Nanobody substitutions against a Myxococcota anti-sigma factor

The surface this nanobody covers on its target, an anti-sigma factor from Myxococcota, is made mostly of beta strands and their adjoining loops. Small and aliphatic residues lie there beside threonines, a histidine and several charged side chains. Every structure and every effect on binding described here comes from computational prediction, and none has been measured.

Target sequence: MKTIRHSLLAAALFALVGCGGSSYHLLGRGQAAGTDAQLQVASVAGDNRRVDLDVQHLPPPNRLGAGFETYHVWIAPAGGTPVLAGRLHYDADDRRGRLTTITPHDNFRIMVTPEPRGSSYPTGQVVLEHYVGG

Starting nanobody: EVQLVESGGGLVQPGGSLRLSCAASGYTVEDYVTGWYRQAPGKGREFVAAIYPAGATLYADSVKGRFTISRDNSKNTVYLQMNSLRAEDTAVYYCAAATHERGVKFYWGQGTQVTVSS

Modelled complex:
Amino acid sequence: MKTIRHSLLAAALFALVGCGGSSYHLLGRGQAAGTDAQLQVASVAGDNRRVDLDVQHLPPPNRLGAGFETYHVWIAPAGGTPVLAGRLHYDADDRRGRLTTITPHDNFRIMVTPEPRGSSYPTGQVVLEHYVGG
Amino acid sequence: EVQLVESGGGLVQPGGSLRLSCAASGYTVEDYVTGWYRQAPGKGREFVAAIYPAGATLYADSVKGRFTISRDNSKNTVYLQMNSLRAEDTAVYYCAAATHERGVKFYWGQGTQVTVSS
């Protein structure tokens, strides 16, 4: 009977389920083909989730269109309107963008678009997209 | 290092108002999400409000229409204006921020007590 030794398996199952977070690898699309992103989603107090996005091999925004100055990160609940969750903090030398933000949603779509700095809604083509489901 | 210092708590009668302040250092409030959470006696911490880099705001259902989150970027400070206070608003209020300035972390202030009683 191997169930006693599988206290470690029960702990491993809790580690897989009970870590309070998920990690995803996203691939760039369209004009950002070749871009890679790591998306981490972890539970925090108050039934919120911390969302950390780390994007590599990301071209400067102005190469995706005239007037694009930054990348915006949008979060939308299922059937809902995108909210600007933040701008990527872009390092042109490394072609790397980072953002850490919060969402109250268990299920949401995250999207990244190149934008004019002041845009409050998506105008550029989606270069990264992922659905996070509970 | 990130520090969040809350102030403005106190004792107030039902229907009254308070304004909480969160002075932030170690990050720029315009660049990251800053929010308010609260913990009532015998309960876990619950979300109250957050303000996003572009100025969008988010509220818990229990405070919508009564509380307003705002910020002053020149002072690197976030505010919570609390109106029409009720006994169930009694709690320690915590400022919190999610930032990657020193690794991916969620930071808390020490809290400020708000007590609503007759």

Residues are numbered sequentially along each chain. At the start, all three of the binder's CDR loops meet around target Ile102, while its framework covers target Ala45, Gly46 and Asn48. Each mutant is made from the best binder so far, called the parent, and compared with it.

The double mutant L58R/H100K is predicted to be very harmful. In the parent, CDR2 Leu58 rests on target Pro104, and CDR3 His100 lies against target His89, Arg98 and Leu99 while hydrogen bonding to target Thr100. Long, positively charged side chains may fit these places poorly, but the mutant cannot be placed reliably and neither substitution can be blamed alone.

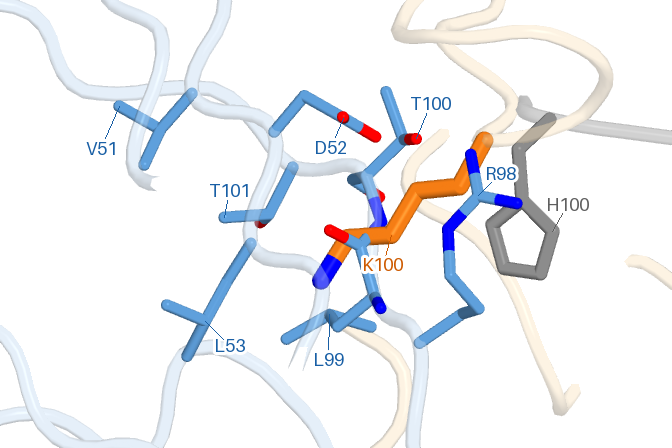
H100K is laid onto the parent's pose near target Arg98, Leu99 and Thr100, with the old side chain gray, the new one orange and target residues blue. Dashes in these pictures mark polar contacts in a single prediction; the discussion ignores those that don't recur across predictions.

With P53Y, computed binding goes down sharply. Pro53 in CDR2 sits against target Gly86, where the absence of a side chain allows a close approach. No dependable complex emerges for the tyrosine, which may be too bulky here or may cost the loop the shape that proline gives it.

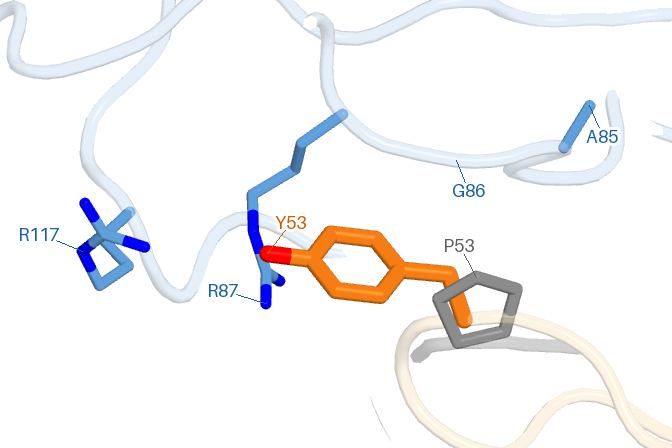
P53Y is overlaid on the parent's pose beside target Ala85, Gly86 and Arg87.

Y32I/Y52R is expected to hurt badly. CDR1 Tyr32 touches and hydrogen bonds to target His89, while CDR2 Tyr52 covers target Ala85 and hydrogen bonds to the backbone of target Ile102. Both aromatic rings go at once and the binding mode becomes uncertain, so their contributions cannot be separated.

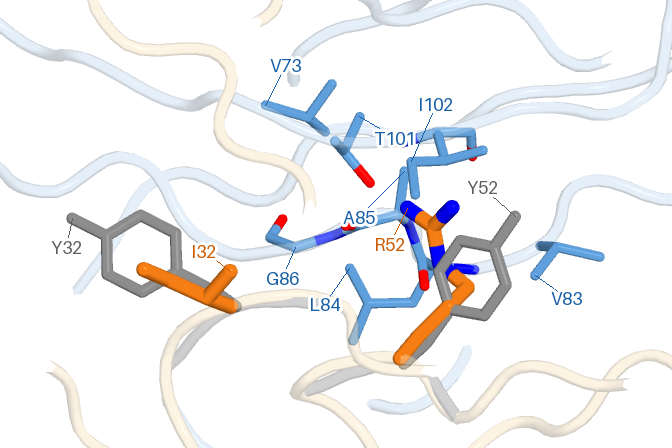
Y32I/Y52R is shown on the parent's pose, with target Ala85, Thr101 and Ile102.

V33T is predicted to be very helpful, and it becomes the parent. Val33 in CDR1 lies against target Thr101 and Ile102. Threonine, of nearly the same shape, keeps both contacts and adds a hydrogen bond to target Thr101, a plausible source of the gain in this pose. Nearby, the backbone of binder Asp31 replaces binder Tyr32 as a hydrogen bond partner of target His89.

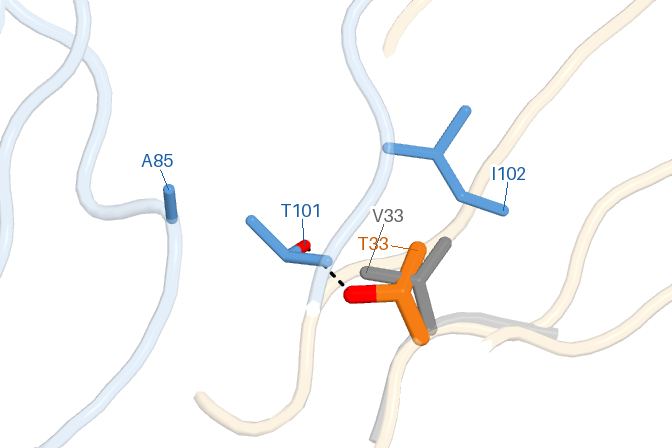
V33T is shown with target Ala85, Thr101 and Ile102.

With T33P, computed binding goes far down, so threonine stays. Proline gives up the hydrogen bond to target Thr101 and the contacts with target Thr101 and Ile102, touching target Thr100 instead. The binder moves, and its Pro53 leaves target Gly86. Beyond lacking a hydroxyl, proline restricts the backbone, which may distort CDR1.

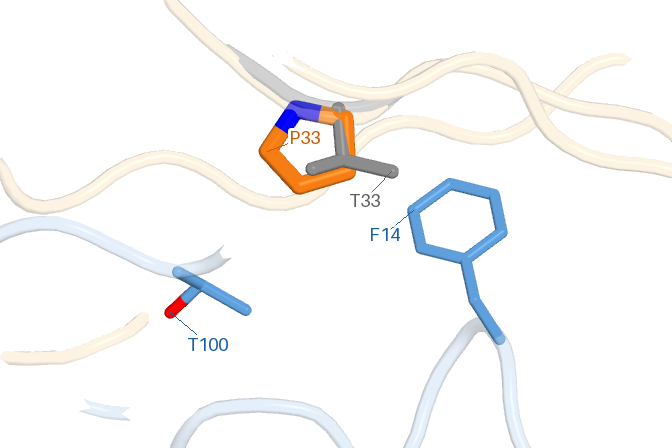
T33P is shown near target Phe14 and Thr100, with the parent laid onto the new pose.

Y32L is expected to hurt severely. The parent's Tyr32 leans on target His89, and with leucine there the binder finds no trustworthy placement. Since this substitution comes alone, it suggests that a branched aliphatic side chain is a poor stand-in for tyrosine's flat ring and hydroxyl.

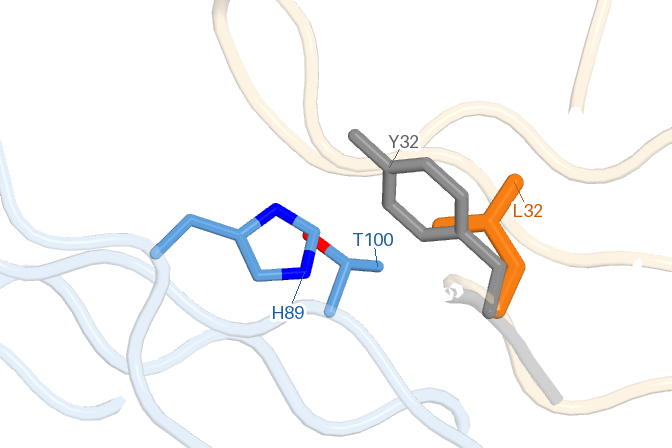
Y32L is overlaid on the parent's pose next to target His89 and Thr100.

For Y52R/V104L, computed binding goes down steeply. In this parent, Tyr52 covers target Val83 and Ala85 and bonds to the backbone of target Ile102, while CDR3 Val104 meets target Arg50 and Asp52. The mutant's contacts cannot be read with confidence. A charge on the nonpolar patch is a reasonable suspect, although both mutants containing Y52R carry a second substitution.

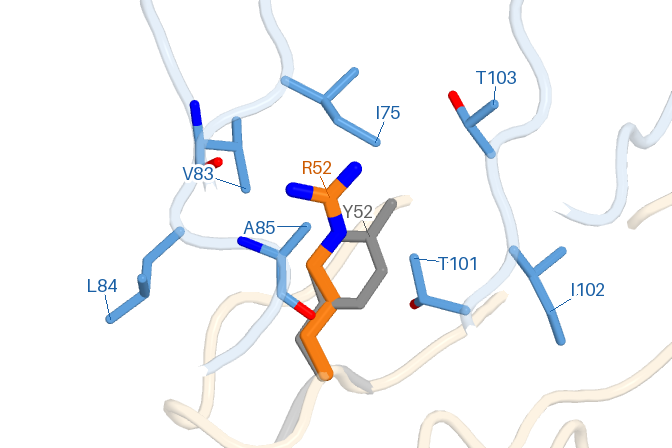
Y52R is laid onto the parent's pose among target Val83, Ala85 and Ile102.

H100N is predicted to be harmless but brings no gain, and histidine is kept. Binder His100 hydrogen bonds to target His89 and Thr100 and lies along target Arg98 and Leu99, whereas the smaller asparagine only grazes target Arg98 and Thr100. The contacts do not readily explain so little change, though new ones, such as binder Phe47 with target Ile102, may compensate.

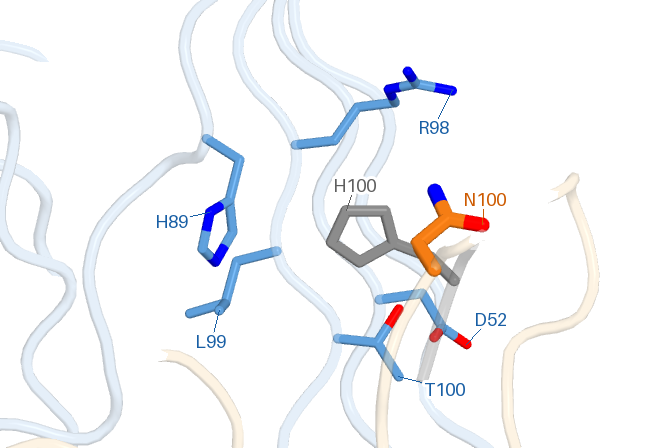
H100N is shown with target His89, Arg98, Leu99 and Thr100.

With L58F, computed binding goes up, and the substitution joins V33T in the parent. Leucine at this CDR2 position touches target Val83 and Pro104; phenylalanine keeps the proline and trades the valine for target Ile102. The broad ring probably covers this nonpolar stretch better. Binder Tyr32 also regains its hydrogen bond to target His89.

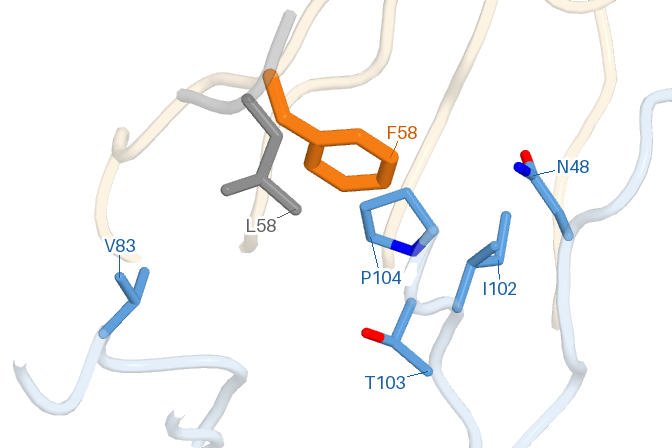
L58F is shown beside target Val83, Ile102 and Pro104.

T99V leaves computed binding about level and is not carried forward. Thr99 in CDR3 only brushes target Thr100, and valine makes no lasting contact. Neighbouring contacts rearrange, including the loss of hydrogen bonds to target His89, but the threonine hydroxyl itself seems to contribute little.

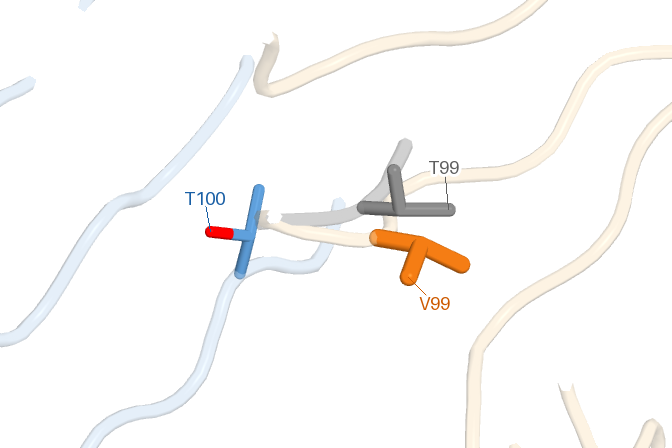
T99V is shown near target Thr100.

D31E is predicted to be neutral, so the parent keeps aspartate. Either residue at this CDR1 position hydrogen bonds to target His89 through its own backbone, which is probably why a longer side chain of the same charge makes little difference.

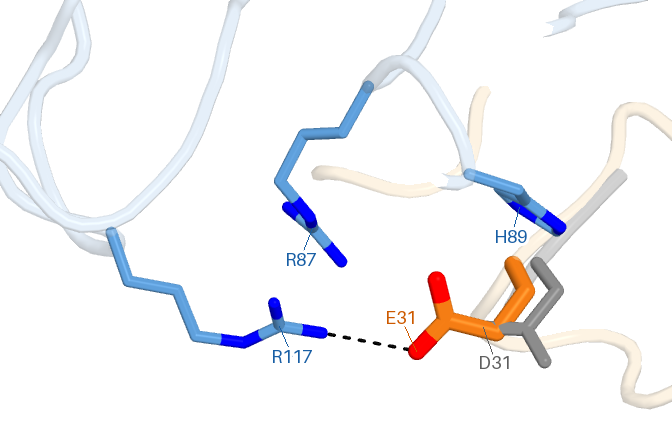
D31E is shown with target Arg87, His89 and Arg117.

F58Y is expected to hurt a great deal. Binder Phe58 lies on target Ile102 and Pro104, while tyrosine keeps the proline, leaves the isoleucine and reaches target Val83 and His105. The only chemical addition is a hydroxyl, which may be costly to bury here and so steer the ring off the isoleucine.

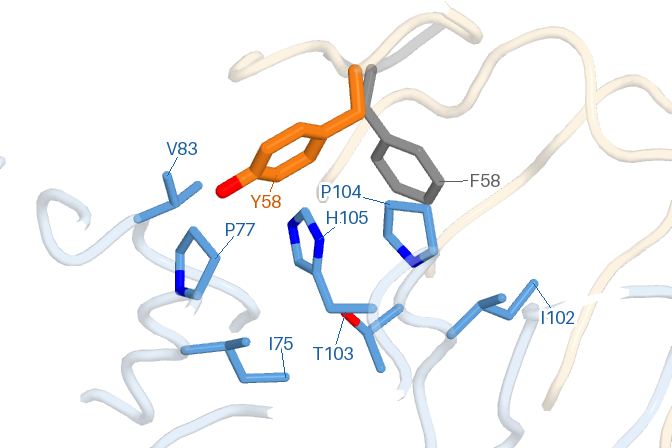
F58Y is shown among target Val83, Ile102, Pro104 and His105.

With D31N, computed binding is essentially unchanged, and the parent stands. The backbone hydrogen bond to target His89 survives the switch from acid to amide. Together with D31E, this suggests that neither exact length nor charge matters much at binder position 31 in this pose.

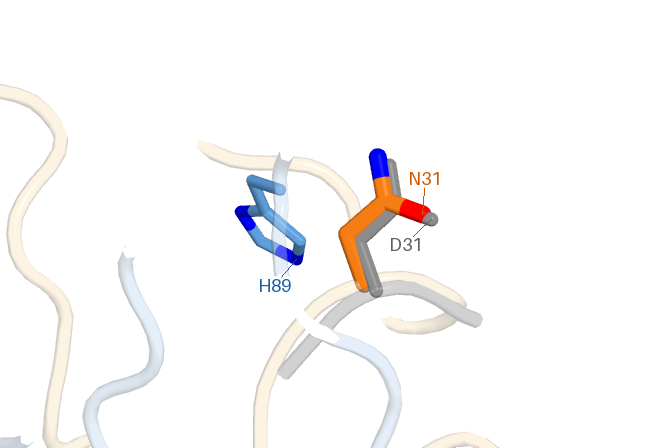
D31N is shown next to target His89.

F106Y is predicted to be harmful. Phe106 in CDR3 contacts target Val44 and Ile102, but tyrosine holds only the valine, and binder Ala98 loses the isoleucine too. The penalty is smaller than for F58Y, though the cause may be similar: a polar tip on a ring that faces nonpolar surface.

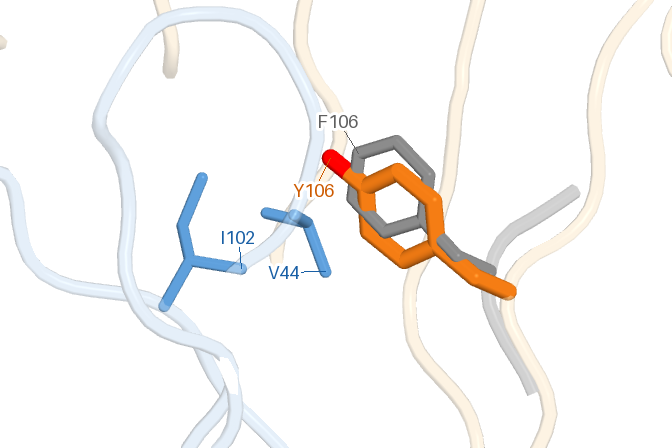
F106Y is shown with target Val44 and Ile102.

With T33V/H100N, computed binding goes down heavily. Valine still touches target Ile102 but cannot hydrogen bond to target Thr101. Asparagine bonds to the backbone of target Arg98 and touches target Leu99, giving up histidine's bonds to target His89 and Thr100. Binder Asp31 and Tyr32 also lose contacts with target His89, the aspartate forming a salt bridge with target Arg87. H100N is neutral in an earlier parent, so the lost threonine or the combination may be responsible.

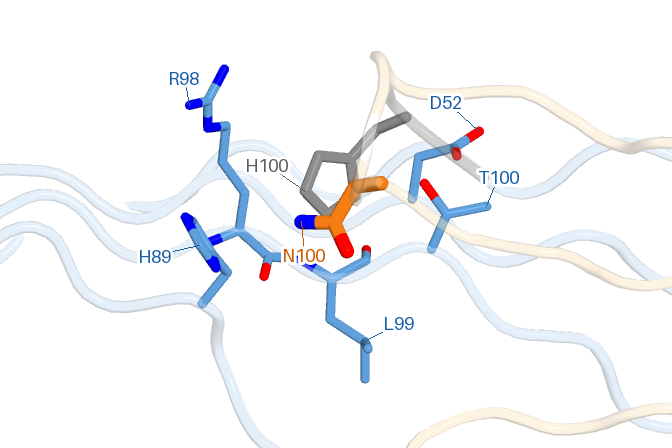
H100N is shown near target His89, Arg98, Leu99 and Thr100.

Y52T is predicted to be very harmful. Binder Tyr52 spans target Val83, Ala85 and Ile102 and hydrogen bonds to the isoleucine's backbone. Threonine also has a hydroxyl but is probably too short to make that bond or cover the patch, and the mutant yields no convincing complex. No charge is added here, so the loss of tyrosine could by itself account for the Y52R mutants as well.

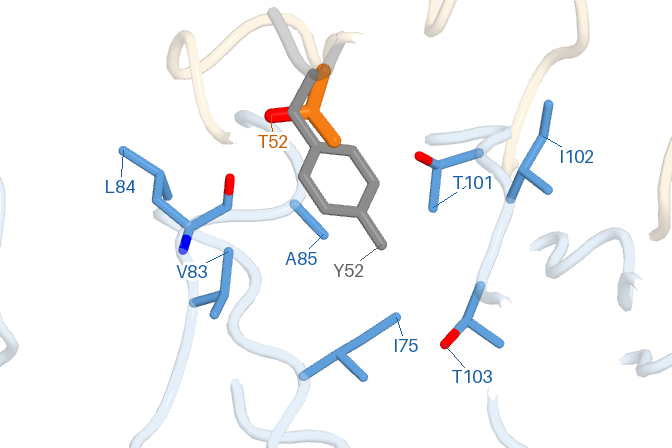
Y52T is overlaid on the parent's pose among target Val83, Ala85 and Ile102.

V29F/T33V is expected to help, and both substitutions are kept. Neither valine nor phenylalanine at CDR1 position 29 holds a steady contact with the target, and binder Val33 rests on target Thr101 and Ile102 without threonine's hydrogen bond. The binder settles differently, however: its Asp31 and Tyr32 let go of target His89, and the backbones of its Glu30 and Asp31 hydrogen bond to target Arg87. Phenylalanine may reshape CDR1 so that the hydroxyl is no longer needed, but V29F is never tested alone.

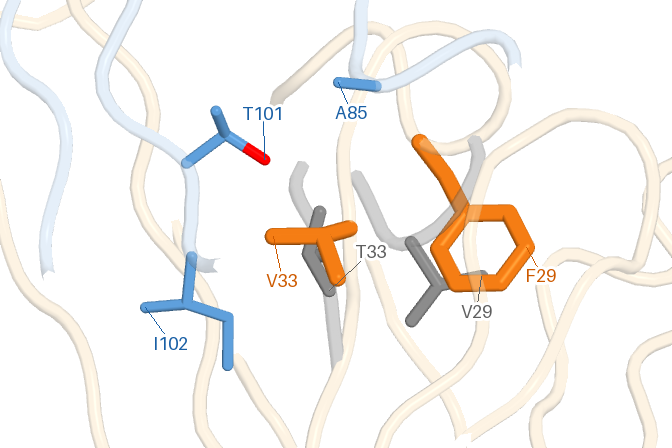
V29F/T33V is shown with target Ala85, Thr101 and Ile102.

This last mutant is the best overall. With position 33 back to valine, it differs from the start only by V29F/L58F, yet its computed binding is far better and its interface is predicted with confidence.

Final nanobody: EVQLVESGGGLVQPGGSLRLSCAASGYTFEDYVTGWYRQAPGKGREFVAAIYPAGATFYADSVKGRFTISRDNSKNTVYLQMNSLRAEDTAVYYCAAATHERGVKFYWGQGTQVTVSS

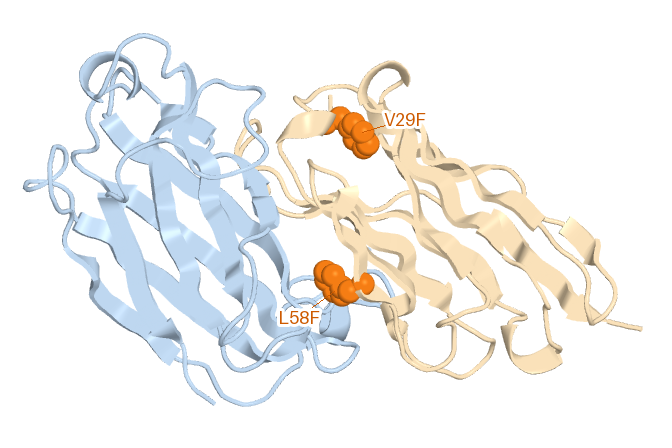
The whole final complex is shown with the target pale blue, the binder pale orange and the side chains of V29F/L58F as orange spheres.

The predictions favor a binder whose CDR2 covers the largely nonpolar surface from target Val83 to Gly86 and from target Ile102 to Pro104. That means tyrosine at binder position 52, for its ring and its hydrogen bond to the target backbone, compact proline at 53, and phenylalanine at 58. In CDR1 they favor tyrosine at 32 and a small beta-branched residue at 33: threonine alongside Val29, or valine alongside Phe29, where binder Asp31 forms salt bridges with target Arg87 and Arg117. In CDR3 they support keeping Phe106, and His100 against target His89 and Thr100, although asparagine is tolerated there in one parent. Binder positions 31 and 99 accept conservative substitutions, at least before the final shift in pose.

The predictions argue against replacing binder Tyr32 or Tyr52 with nonaromatic residues, putting proline at 33 or a bulky ring at 53, and adding a hydroxyl to the rings at 58 or 106. Positive charges at 58 and 100 are also disfavored, though they are tested only as a pair.